# Refining an antibody Fv against the GlcG protein

Target, the GlcG protein from Pseudomonadota: MLTKRSLSLADAQFLADEVCKASAVVGKFPVSVAVVDASTFLQSLARMDGAPLFSAEGAYDKARSAAEGGHPTTFFEEPLNAGRYSVLKLPHTPIEGGIPVIVDGQCVGAVGVGGAPPHLDAQFAQTAIDAFLAREAGQ

Starting antibody Fv: VH: QVQLQESGPGLVKPSQTLSLTCSFSGFSLNDPSTAVGWIRQPSGKGLEWLAHINWLGYEYYNPSLKSRLTISKDTSKNQVSLKITSVTAADTAVYFCARKRSYLRYFGSWGQGTLVTVSS VL: DIQMTQSTSSLSASVGDRVTITCRASQSIDKELNWYQQKPGKAVKLLIYWTFILESGVPSRFSGSGSGTDYTLTISSLQQEDFATYFCQQYHNGLFTFGQGTKLEIK

Folding the sequences together gives this model.
């Protein structure tokens, strides 16, 4: 029997709030954020006022893909950009903006962001995860 | 603590192959979205990106120099190497290695650089 | 290939001055532009990415602006530690090209 660590709802809400704060600092890109747990199920979704309507589903797809893969969604994007078109048959989103939450070498969930340029989506996600990990180290 | 250190031959004769090694610590090329690249700066001149290699092994080269460049990695040793063939005096420069993450479209952590002079 | 031009190679200014450094791309780069600072004997430092976003720890006196082909770095009130060479760098289309640099010197 394996014991598996996973994000709590409170953790997911903290992560979503930190994404929204990171986006607000830039001030030009209202986003949607989705946080999934270690089982890849949605725990928190926030759509900022003004975020593109498609961004909420996009954020969730990125979060789920990152949690299932245990890698940033760029893991799927890089081979595709290099010509491995069979990547398109995988049930995941090959678009930058999904980042797994890794604690002690374990994927405990993931953050997905949509609505900004994809590299900024990923940066907002990573900023939130960095804040979360710093909080966990300080406790 | 992210640190990168370049090593190279110091002096290379024209027409030979220049070999450079970047040794780094505080991260691994197994880390997702991580890449290491090479940038050079001739004396009193601007910066020129040469190549980078990412955690998946994909290699990216400056198109103007691609025929002369080979980048490679040894993830177990935390090293990235660059070879430049058929060097001339125009290849005299300070050579930097730097860390890049794929979602960050910039080189955020740089080594101190190593001077390579191409001279007879 | 996208070429980046910093038309001013050297600029003299005094502490307290407002300084503007310009960078021009050979084609539109859709704000995918970074600014770096280089001081003698020190590692190159990222200041600004995506035209106007400050890297963590960079003083608020630094700002960036621009669109299309024309981009600027502004230092609102020059400090002693700001005398350095400044490079722009584009990343549009996944390639990286730098401007030639603008050396900011004490007047």
């Amino acid at each position: 029997m394996l014991t598996k660590r996973s994000l709590s709802l409170a953790d997911a809400q903290f992560l979503a709030d930190e994404v929204c704060k990171a986006s607000a600092v830039v001030g030009k890109f209202p986003v949607s954020v989705a946080v999934v747990d270690a089982s890849t199920f949605l725990q928190s979704l926030a759509r900022m006022d003004g975020a593109p309507l498609f961004s909420a589903e996009g954020a969730y797809d990125k979060a789920r893909s990152a949690a299932e893969g245990g890698h940033p969604t760029t893991f799927f994007e890089e081979p595709l950009n290099a010509g491995r078109y069979s990547v398109l048959k995988l049930p995941h989103t090959p678009i930058e903006g999904g980042i797994p939450v890794i604690v002690d070498g374990q994927c405990v969930g993931a953050v997905g962001v949509g609505g900004a340029p994809p590299h900024l989506d990923a940066q907002f996600a990573q900023t939130a995860i960095d804040a979360f990990l710093a909080r966990e180290a300080g406790q | 603590q992210v640190q990168l250190q370049e090593s190279g031959p110091g002096l290379v004769k024209p027409s030979q192959t220049l070999s450079l090694t970047c040794s780094f610590s505080g991260f691994s090329l197994n880390d997702p979205s991580t890449a290491v690249g090479w940038i050079r700066q001739p004396s009193g001149k601007g910066l020129e990106w040469l190549a980078h290699i990412n955690w998946l092994g994909y290699e990216y080269y400056n198109p103007s120099l691609k025929s002369r460049l080979t980048i490679s990695k040894d993830t177990s040793k935390n090293q990235v190497s660059l070879k430049i063939t058929s060097v001339t005096a125009a290849d005299t420069a300070v050579y930097f290695c730097a860390r890049k993450r794929s979602y960050l479209r910039y080189f955020g952590s740089w080594g101190q650089g190593t001077l390579v002079t191409v001279s007879s | 290939d996208i070429q980046m031009t910093q038309s001013t190679s050297s600029l003299s200014a005094s502490v307290g001055d407002r300084v503007t450094i310009t960078c021009r791309a050979s084609q539109s780069i859709d704000k995918e532009l970074n600014w770096y600072q280089q001081k003698p004997g020190k590692a190159v430092k990222l200041l600004i990415y995506w035209t106007f976003i400050l890297e963590s720890g960079v003083p608020s006196r630094f700002s960036g602006s621009g669109s299309g082909t024309d981009y600027t770095l502004t230092i609102s009130s020059l400090q002693q530690e700001d005398f350095a060479t400044y490079f722009c760098q584009q990343y549009h289309n996944g390639l990286f090209t730098f401007g030639q640099g603008t050396k900011l010197e004490i007047k």

Binder residues carry the prefix H: or L: for the heavy or light chain and are numbered sequentially along each chain, not by an antibody convention. Residues without a prefix, such as H119 and L120, belong to the target.

The site was formed mainly by helices and neighboring loops. Heavy-chain loops CDR-H1 and CDR-H2 covered the stretch from P72 to A82, while CDR-H3 reached E96 and the helix bearing H119, Q123 and Q126. The light chain met that same helix and a patch comprising V26, K28 and F29.

All structures and binding outcomes here came from computation, not measurement. Each design was built on and compared with the best one so far, called the working design, and its replacements were carried forward only where stated.

## Design 1: H:G57D

H:G57, in CDR-H2, had no steady contact with the target. When introduced into this binder, H:G57D had essentially no effect on predicted binding. The aspartate found no partner either, although L:W50 gained contact with P117. The starting Fv remained the working design.

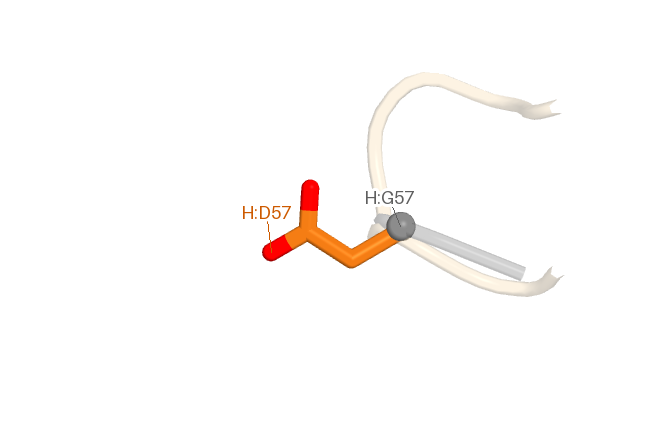
H:G57D, with the old residue gray and the new one orange; target residues, blue in close-ups, were too distant to be drawn. Only one of the repeated predictions is pictured each time, with dashes for its possible hydrogen bonds; the text follows the consensus of the predictions, so the two can differ.

## Design 2: L:H92D

L:H92, in CDR-L3, also lacked a regular target partner. Judged against the working design, the L:H92D variant's predicted hold was far looser. No reliable binding arrangement emerged, and the histidine's contacts offered no explanation.

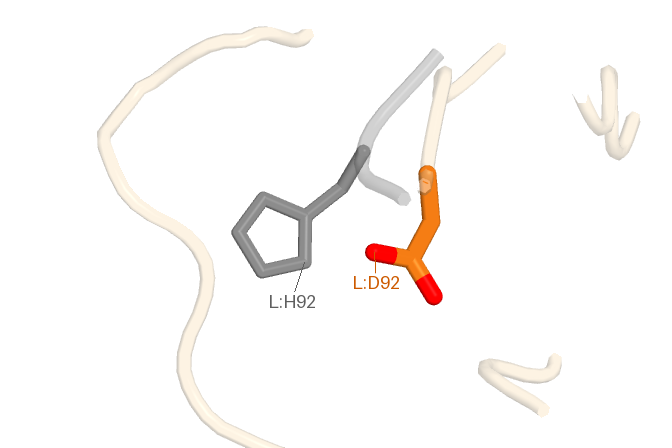
L:H92D, with no target residue near enough to show.

## Design 3: H:L104S/L:T51S

H:L104 in CDR-H3 rested against Q123, whereas L:T51 in CDR-L2 made no lasting contact. Applied to the working design, H:L104S/L:T51S strongly favored predicted binding, and both replacements were carried forward.

Neither serine engaged the target steadily. H:R105 exchanged its E96 salt bridge for a hydrogen bond to H119, H:Y103 released E96, and L:D30 formed a salt bridge with K28. Smaller side chains may have let the loops settle differently, but neither replacement could be credited alone.

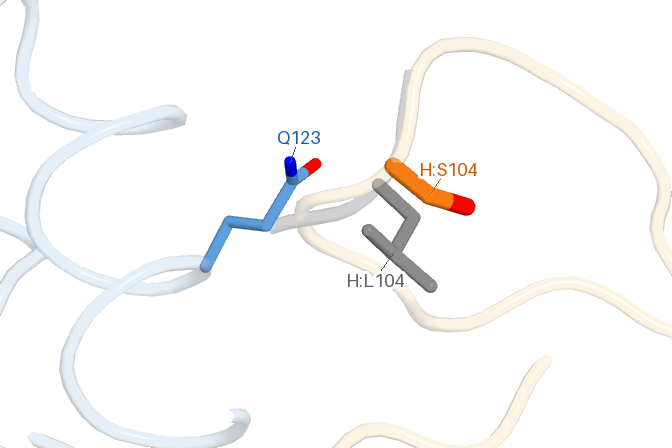
H:L104S beside target Q123.

## Design 4: H:G57D/H:R101P/L:H92D

H:R101 in CDR-H3 grazed Q126, while H:G57 and L:H92 had no steady partners. When introduced together, these replacements were predicted to impair binding severely. None of the new residues engaged the target. L:F52 gained contact with V26, and L:D30 lost its packing against K28. The design did not reveal which replacement was responsible.

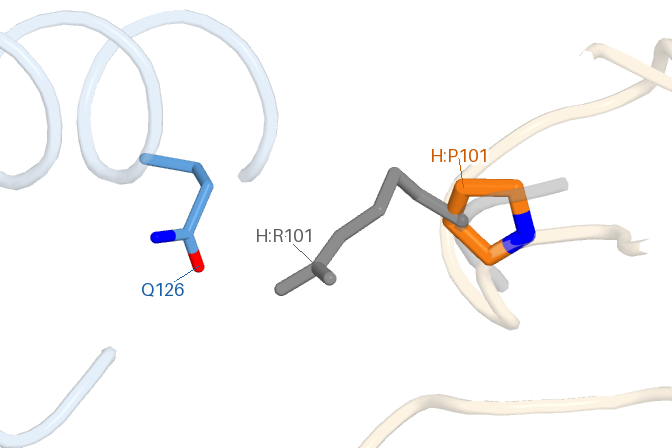
H:R101P near target Q126.

## Design 5: H:R101P

Here only H:R101, with its marginal Q126 contact, was replaced. The variant's modelled hold was looser than that of the working design. Proline made no steady contact, and the same shifts appeared at L:F52 and L:D30. Because the arginine had contributed so little direct contact, an effect on loop shape or charge seemed plausible.

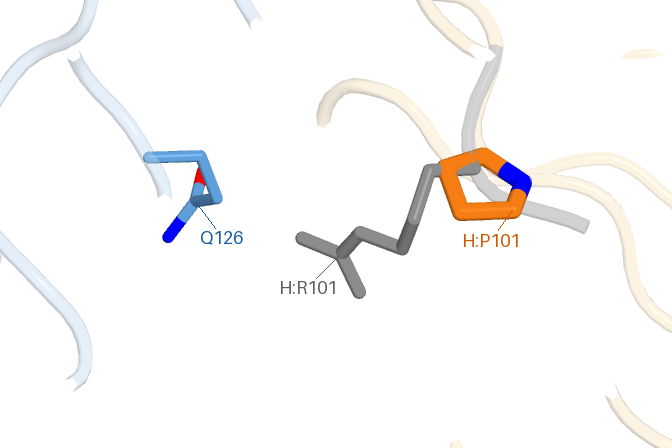
The single replacement H:R101P, with target Q126.

## Design 6: H:R101H

The same arginine, at the edge of Q126, became histidine. Applied to the working design, H:R101H strongly disfavored predicted binding, and the complex could not be modelled with confidence. Proline's rigidity therefore could not explain both results at this position. Arginine's length or charge may have mattered in this background.

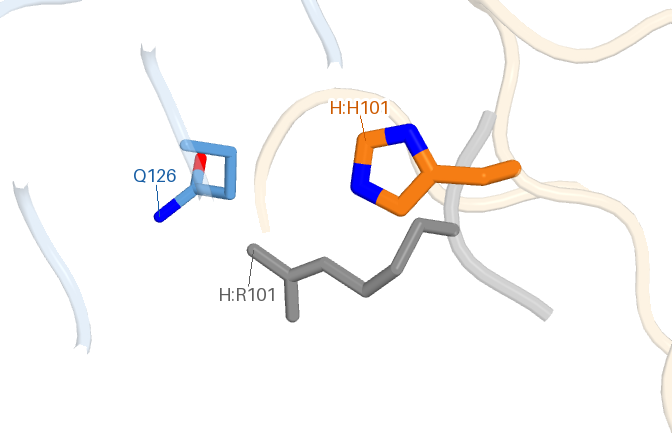
H:R101H next to target Q126.

## Design 7: H:R105P

H:R105 in CDR-H3 lay against H119 and hydrogen-bonded to it. When introduced into this binder, H:R105P greatly impaired computed binding.

Proline still touched H119 but could not donate a hydrogen bond. L:E32 also lost its bond to H119, and the salt bridge between L:D30 and K28 broke. Hydrogen bonds gained from H:S33 to T74 and from L:Y49 to Q123 apparently did not compensate, suggesting that polar contacts around H119 were valuable.

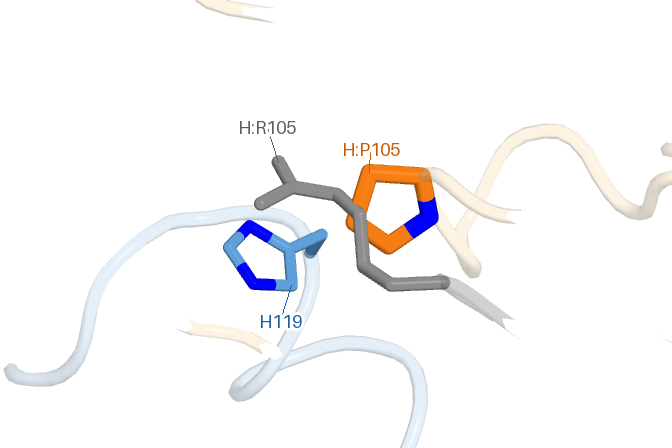
H:R105P against target H119.

## Design 8: H:G57D/H:R101P

This pair replaced a glycine without steady contacts and the arginine that brushed Q126. Judged against the working design, the variant's predicted hold was far looser. Neither new side chain engaged the target, and the contacts did not explain why the pair fared worse than H:R101P alone.

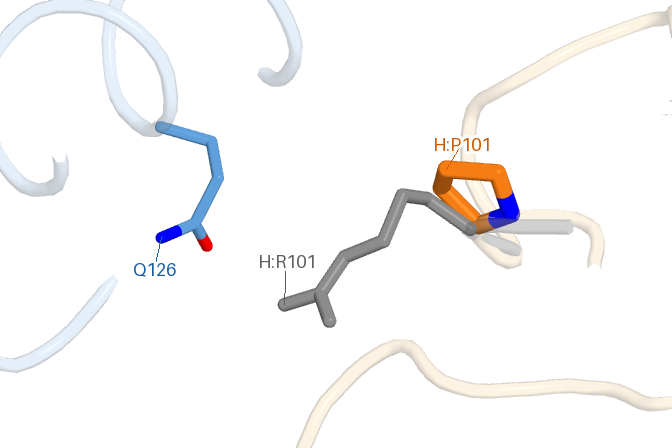
H:R101P from the paired replacement, with target Q126.

## Design 9: H:G57D/L:H92D

Two residues lacking steady target contacts, H:G57 and L:H92, both became aspartate. The combination disfavored predicted binding. Neither aspartate found a partner. L:F52 and L:I53 gained contact with V26, but H:R105 lost its hydrogen bond to H119 and L:D30 its packing against K28. The added negative charge may have shifted the interface indirectly.

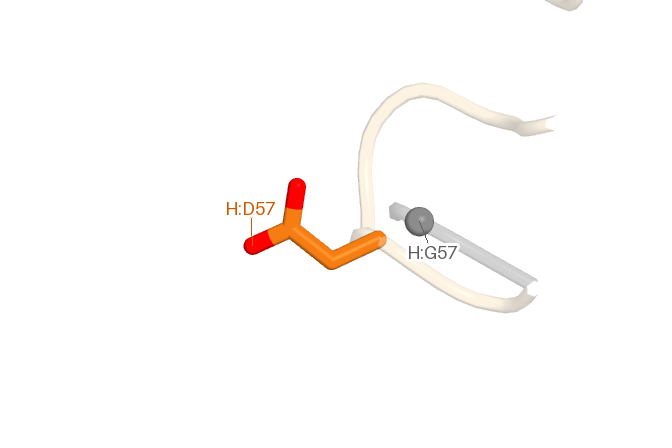
H:G57D, with no target residue within drawing distance.

## Design 10: H:R105Q/L:I53T

H:R105 supplied both packing and a hydrogen bond at H119, and L:I53 in CDR-L2 touched V25. When introduced into this binder, H:R105Q/L:I53T was predicted to impair binding severely. No dependable model of the complex resulted. Losing arginine's reach and charge, or placing a polar threonine at a hydrophobic contact, could each have contributed.

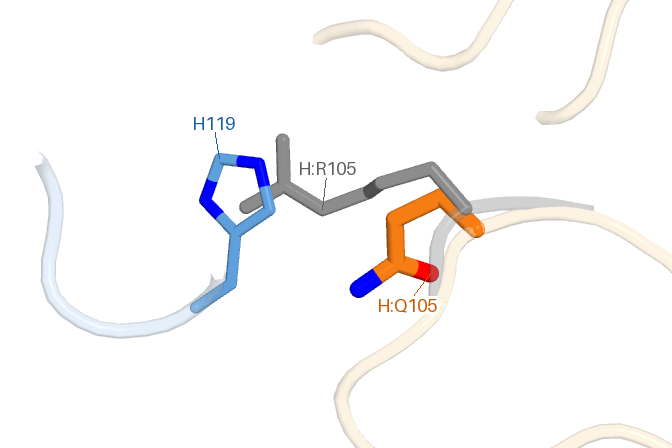
H:R105Q and target H119, with the variant laid onto the working design's pose.

## Design 11: H:D31T/H:G57D/H:R101P

H:D31 in CDR-H1, like H:G57, had no steady partner, and H:R101 only skimmed Q126. Judged against the working design, this variant's predicted hold was firmer, and all three replacements were carried forward.

None of the new residues contacted the target steadily. However, H:W55 gained packing against T74 and E78, and H:Y103 gained it against P72 while losing it at Q123. L:D30 let go of K28. Only H:D31T distinguished this design from design 8, so it accounted for the reversal in this combination. Removing a negative charge may have eased the heavy chain's approach to a surface bearing E78 and E96.

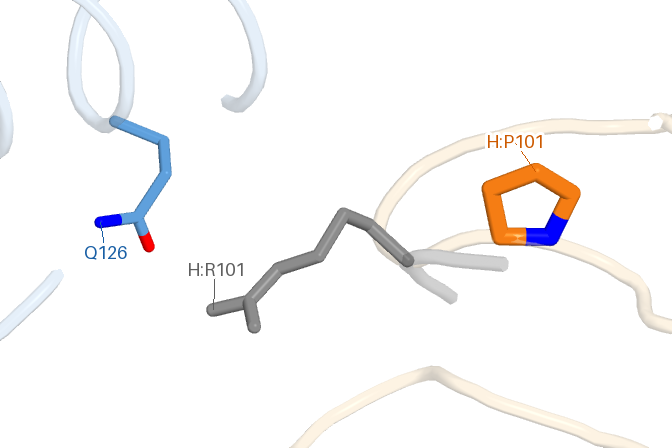
H:R101P from the triple replacement, near target Q126.

## Design 12: H:S33R/L:Y49R/L:I53V

H:S33 in CDR-H1 lightly touched T74 and E96, the framework residue L:Y49 rested on L120, and L:I53 met V26. Applied to the working design, these replacements strongly disfavored predicted binding. The Fv could not be placed reliably. Arginine might have crowded the space around H:S33 or suited the hydrophobic L120 poorly, while valine offered less reach toward V26.

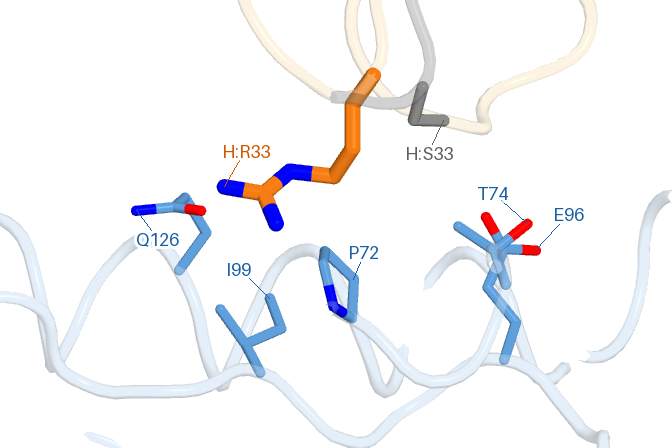
H:S33R among target P72, T74, E96, I99 and Q126, with the variant laid onto the working design's pose.

## Design 13: H:S102G

H:S102 sat in CDR-H3 without a lasting target contact. When introduced into this binder, H:S102G greatly impaired predicted binding. Glycine made no contact either, so the contacts left the result unexplained. Its greater backbone freedom may have unsettled the loop that presented H:Y103.

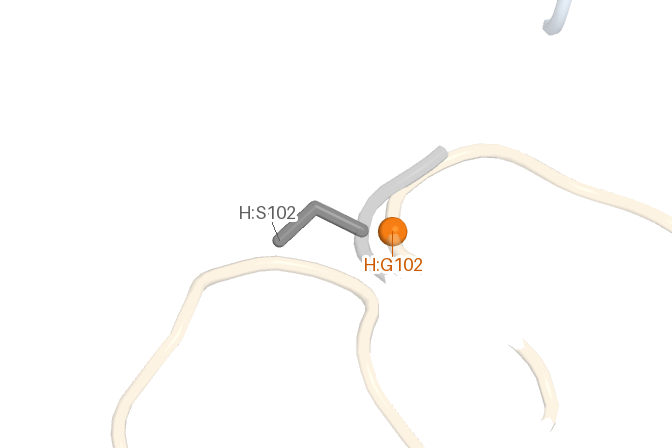
H:S102G, with no target residue close enough to appear.

## Design 14: L:H92D

L:H92 still had no steady partner in the working design. The L:H92D variant's computed hold on the target was firmer, and it became the working design.

The aspartate made no steady contact, and no change elsewhere explained the gain. The same replacement had been strongly unfavorable in design 2, so its effect evidently depended on the surrounding sequence.

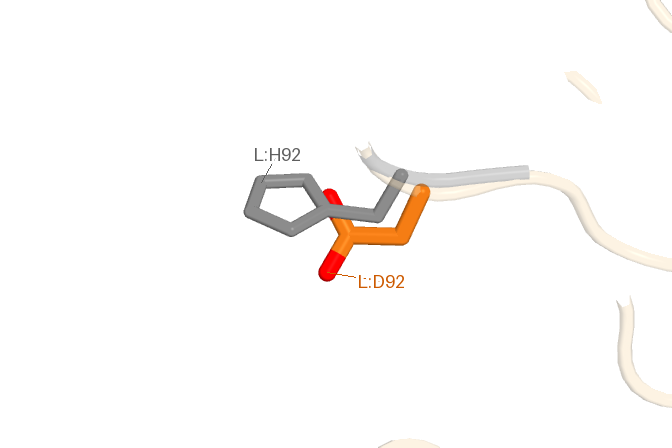
L:H92D in CDR-L3, with no target residue in drawing range.

## Design 15: H:S33L/L:W50A

H:S33 grazed T74 and E96, while L:W50 in CDR-L2 spread across F29, P117, H119 and L120. Applied to the working design, H:S33L/L:W50A strongly disfavored modelled binding.

Alanine scarcely reached F29, H119 and L120. Leucine settled against P72 and T74, which lost their respective contacts with H:P32 and H:W55. Gains elsewhere included a salt bridge from H:R105 to E96. Removal of the broad tryptophan ring was a likely cost, although it was not tested separately.

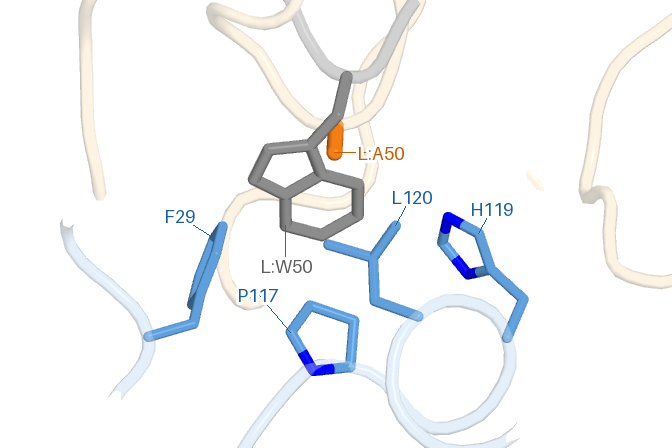
L:W50A facing target F29, P117, H119 and L120.

## Design 16: H:Y58H/H:Y60F/H:Y103L

In CDR-H2, H:Y58 covered E78, P79 and A82, and H:Y60 hydrogen-bonded to E78. H:Y103 contacted P72, E96, I99, A122 and Q126 and made a backbone hydrogen bond with Q123. Replacing all three tyrosines was predicted to impair binding severely.

Histidine kept the contacts of H:Y58, but phenylalanine, lacking a hydroxyl, lost E78. Leucine lay against T74, E77, E78 and E96, and H:R105 lost its H119 hydrogen bond. The interface appeared to have rearranged, and no single replacement could be blamed.

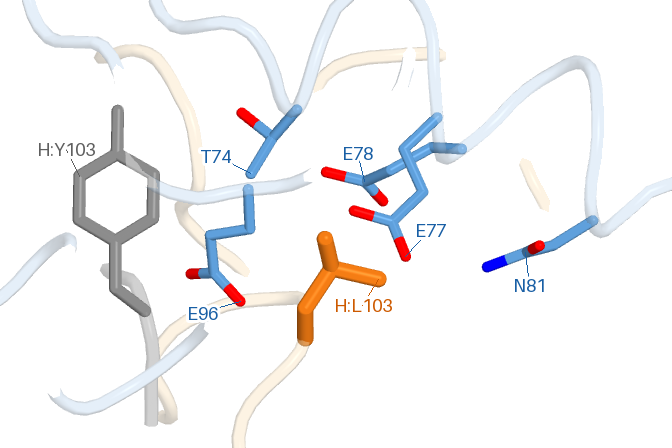
H:Y103L with target T74, E77, E78, N81 and E96, the old binder laid onto the new pose.

## Design 17: H:P32E/H:S104G/L:E32D

H:P32 in CDR-H1 rested on P72, H:S104 brushed Q123, and L:E32 in CDR-L1 hydrogen-bonded to H119. Judged against the working design, the variant's predicted hold was far looser.

H:E32 and H:G104 had no steady contacts, and the shorter L:D32 hardly reached H119. H:Y103 lost its E96 contact and Q123 backbone bond, and L:F52 left F29. Lost packing, a more flexible loop and reduced reach may all have played a part.

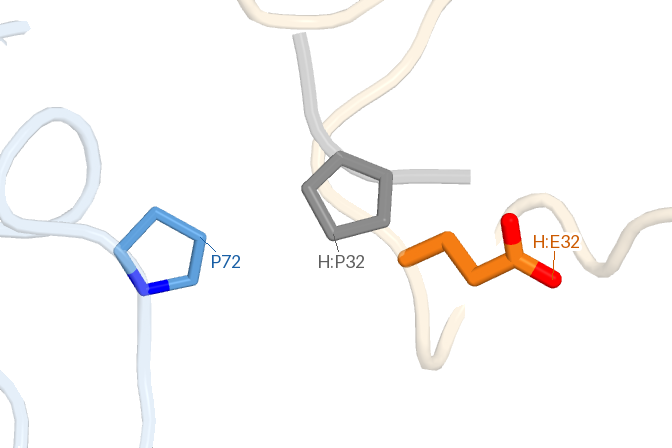
H:P32E beside target P72.

## The final design and the target's preferences

Design 14 was the best overall, with predicted binding far better than that of the starting Fv. It carried H:D31T/H:G57D/H:R101P/H:L104S/L:T51S/L:H92D.

Final sequence: VH: QVQLQESGPGLVKPSQTLSLTCSFSGFSLNTPSTAVGWIRQPSGKGLEWLAHINWLDYEYYNPSLKSRLTISKDTSKNQVSLKITSVTAADTAVYFCARKPSYSRYFGSWGQGTLVTVSS VL: DIQMTQSTSSLSASVGDRVTITCRASQSIDKELNWYQQKPGKAVKLLIYWSFILESGVPSRFSGSGSGTDYTLTISSLQQEDFATYFCQQYDNGLFTFGQGTKLEIK

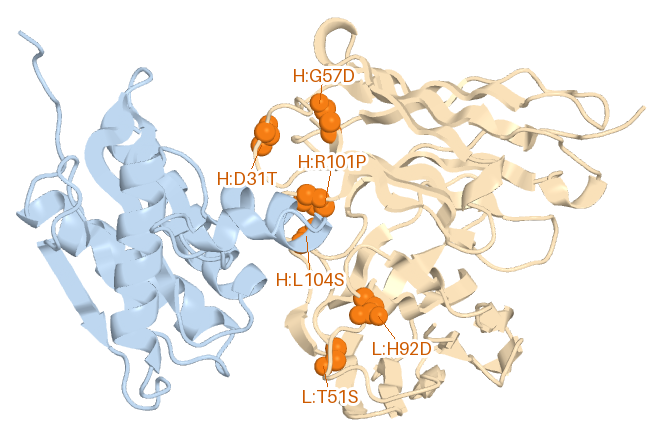
The final complex, with the target pale blue, the binder pale orange and side chains that differed from the start as orange spheres.

None of the retained side chains contacted the target steadily. The predicted gains seemed to be indirect and to depend on context, since both H:R101P and L:H92D had been unfavorable in other backgrounds.

At the interface itself, the predictions favored large aromatic side chains: H:Y103 spanning P72, E96, I99, A122 and Q126, L:W50 covering F29, P117, H119 and L120, and H:W55 and H:Y58 lining the helix from T74 to A82. Nonpolar H:P32, H:L56, L:F52 and L:I53 completed the packing at P72, F75, F29 and V26, respectively. The favored model also placed hydrogen-bond donors, H:N54 and H:Y60, at E78, and long polar side chains, H:R105 and L:E32, at H119.

The predictions argued most directly against proline at H:R105 and glycine at H:S102. On the less certain evidence of combined replacements, they also favored keeping the aromatic rings large, preserving the reach of the H119 partners, and avoiding charged or polar side chains at the hydrophobic contacts.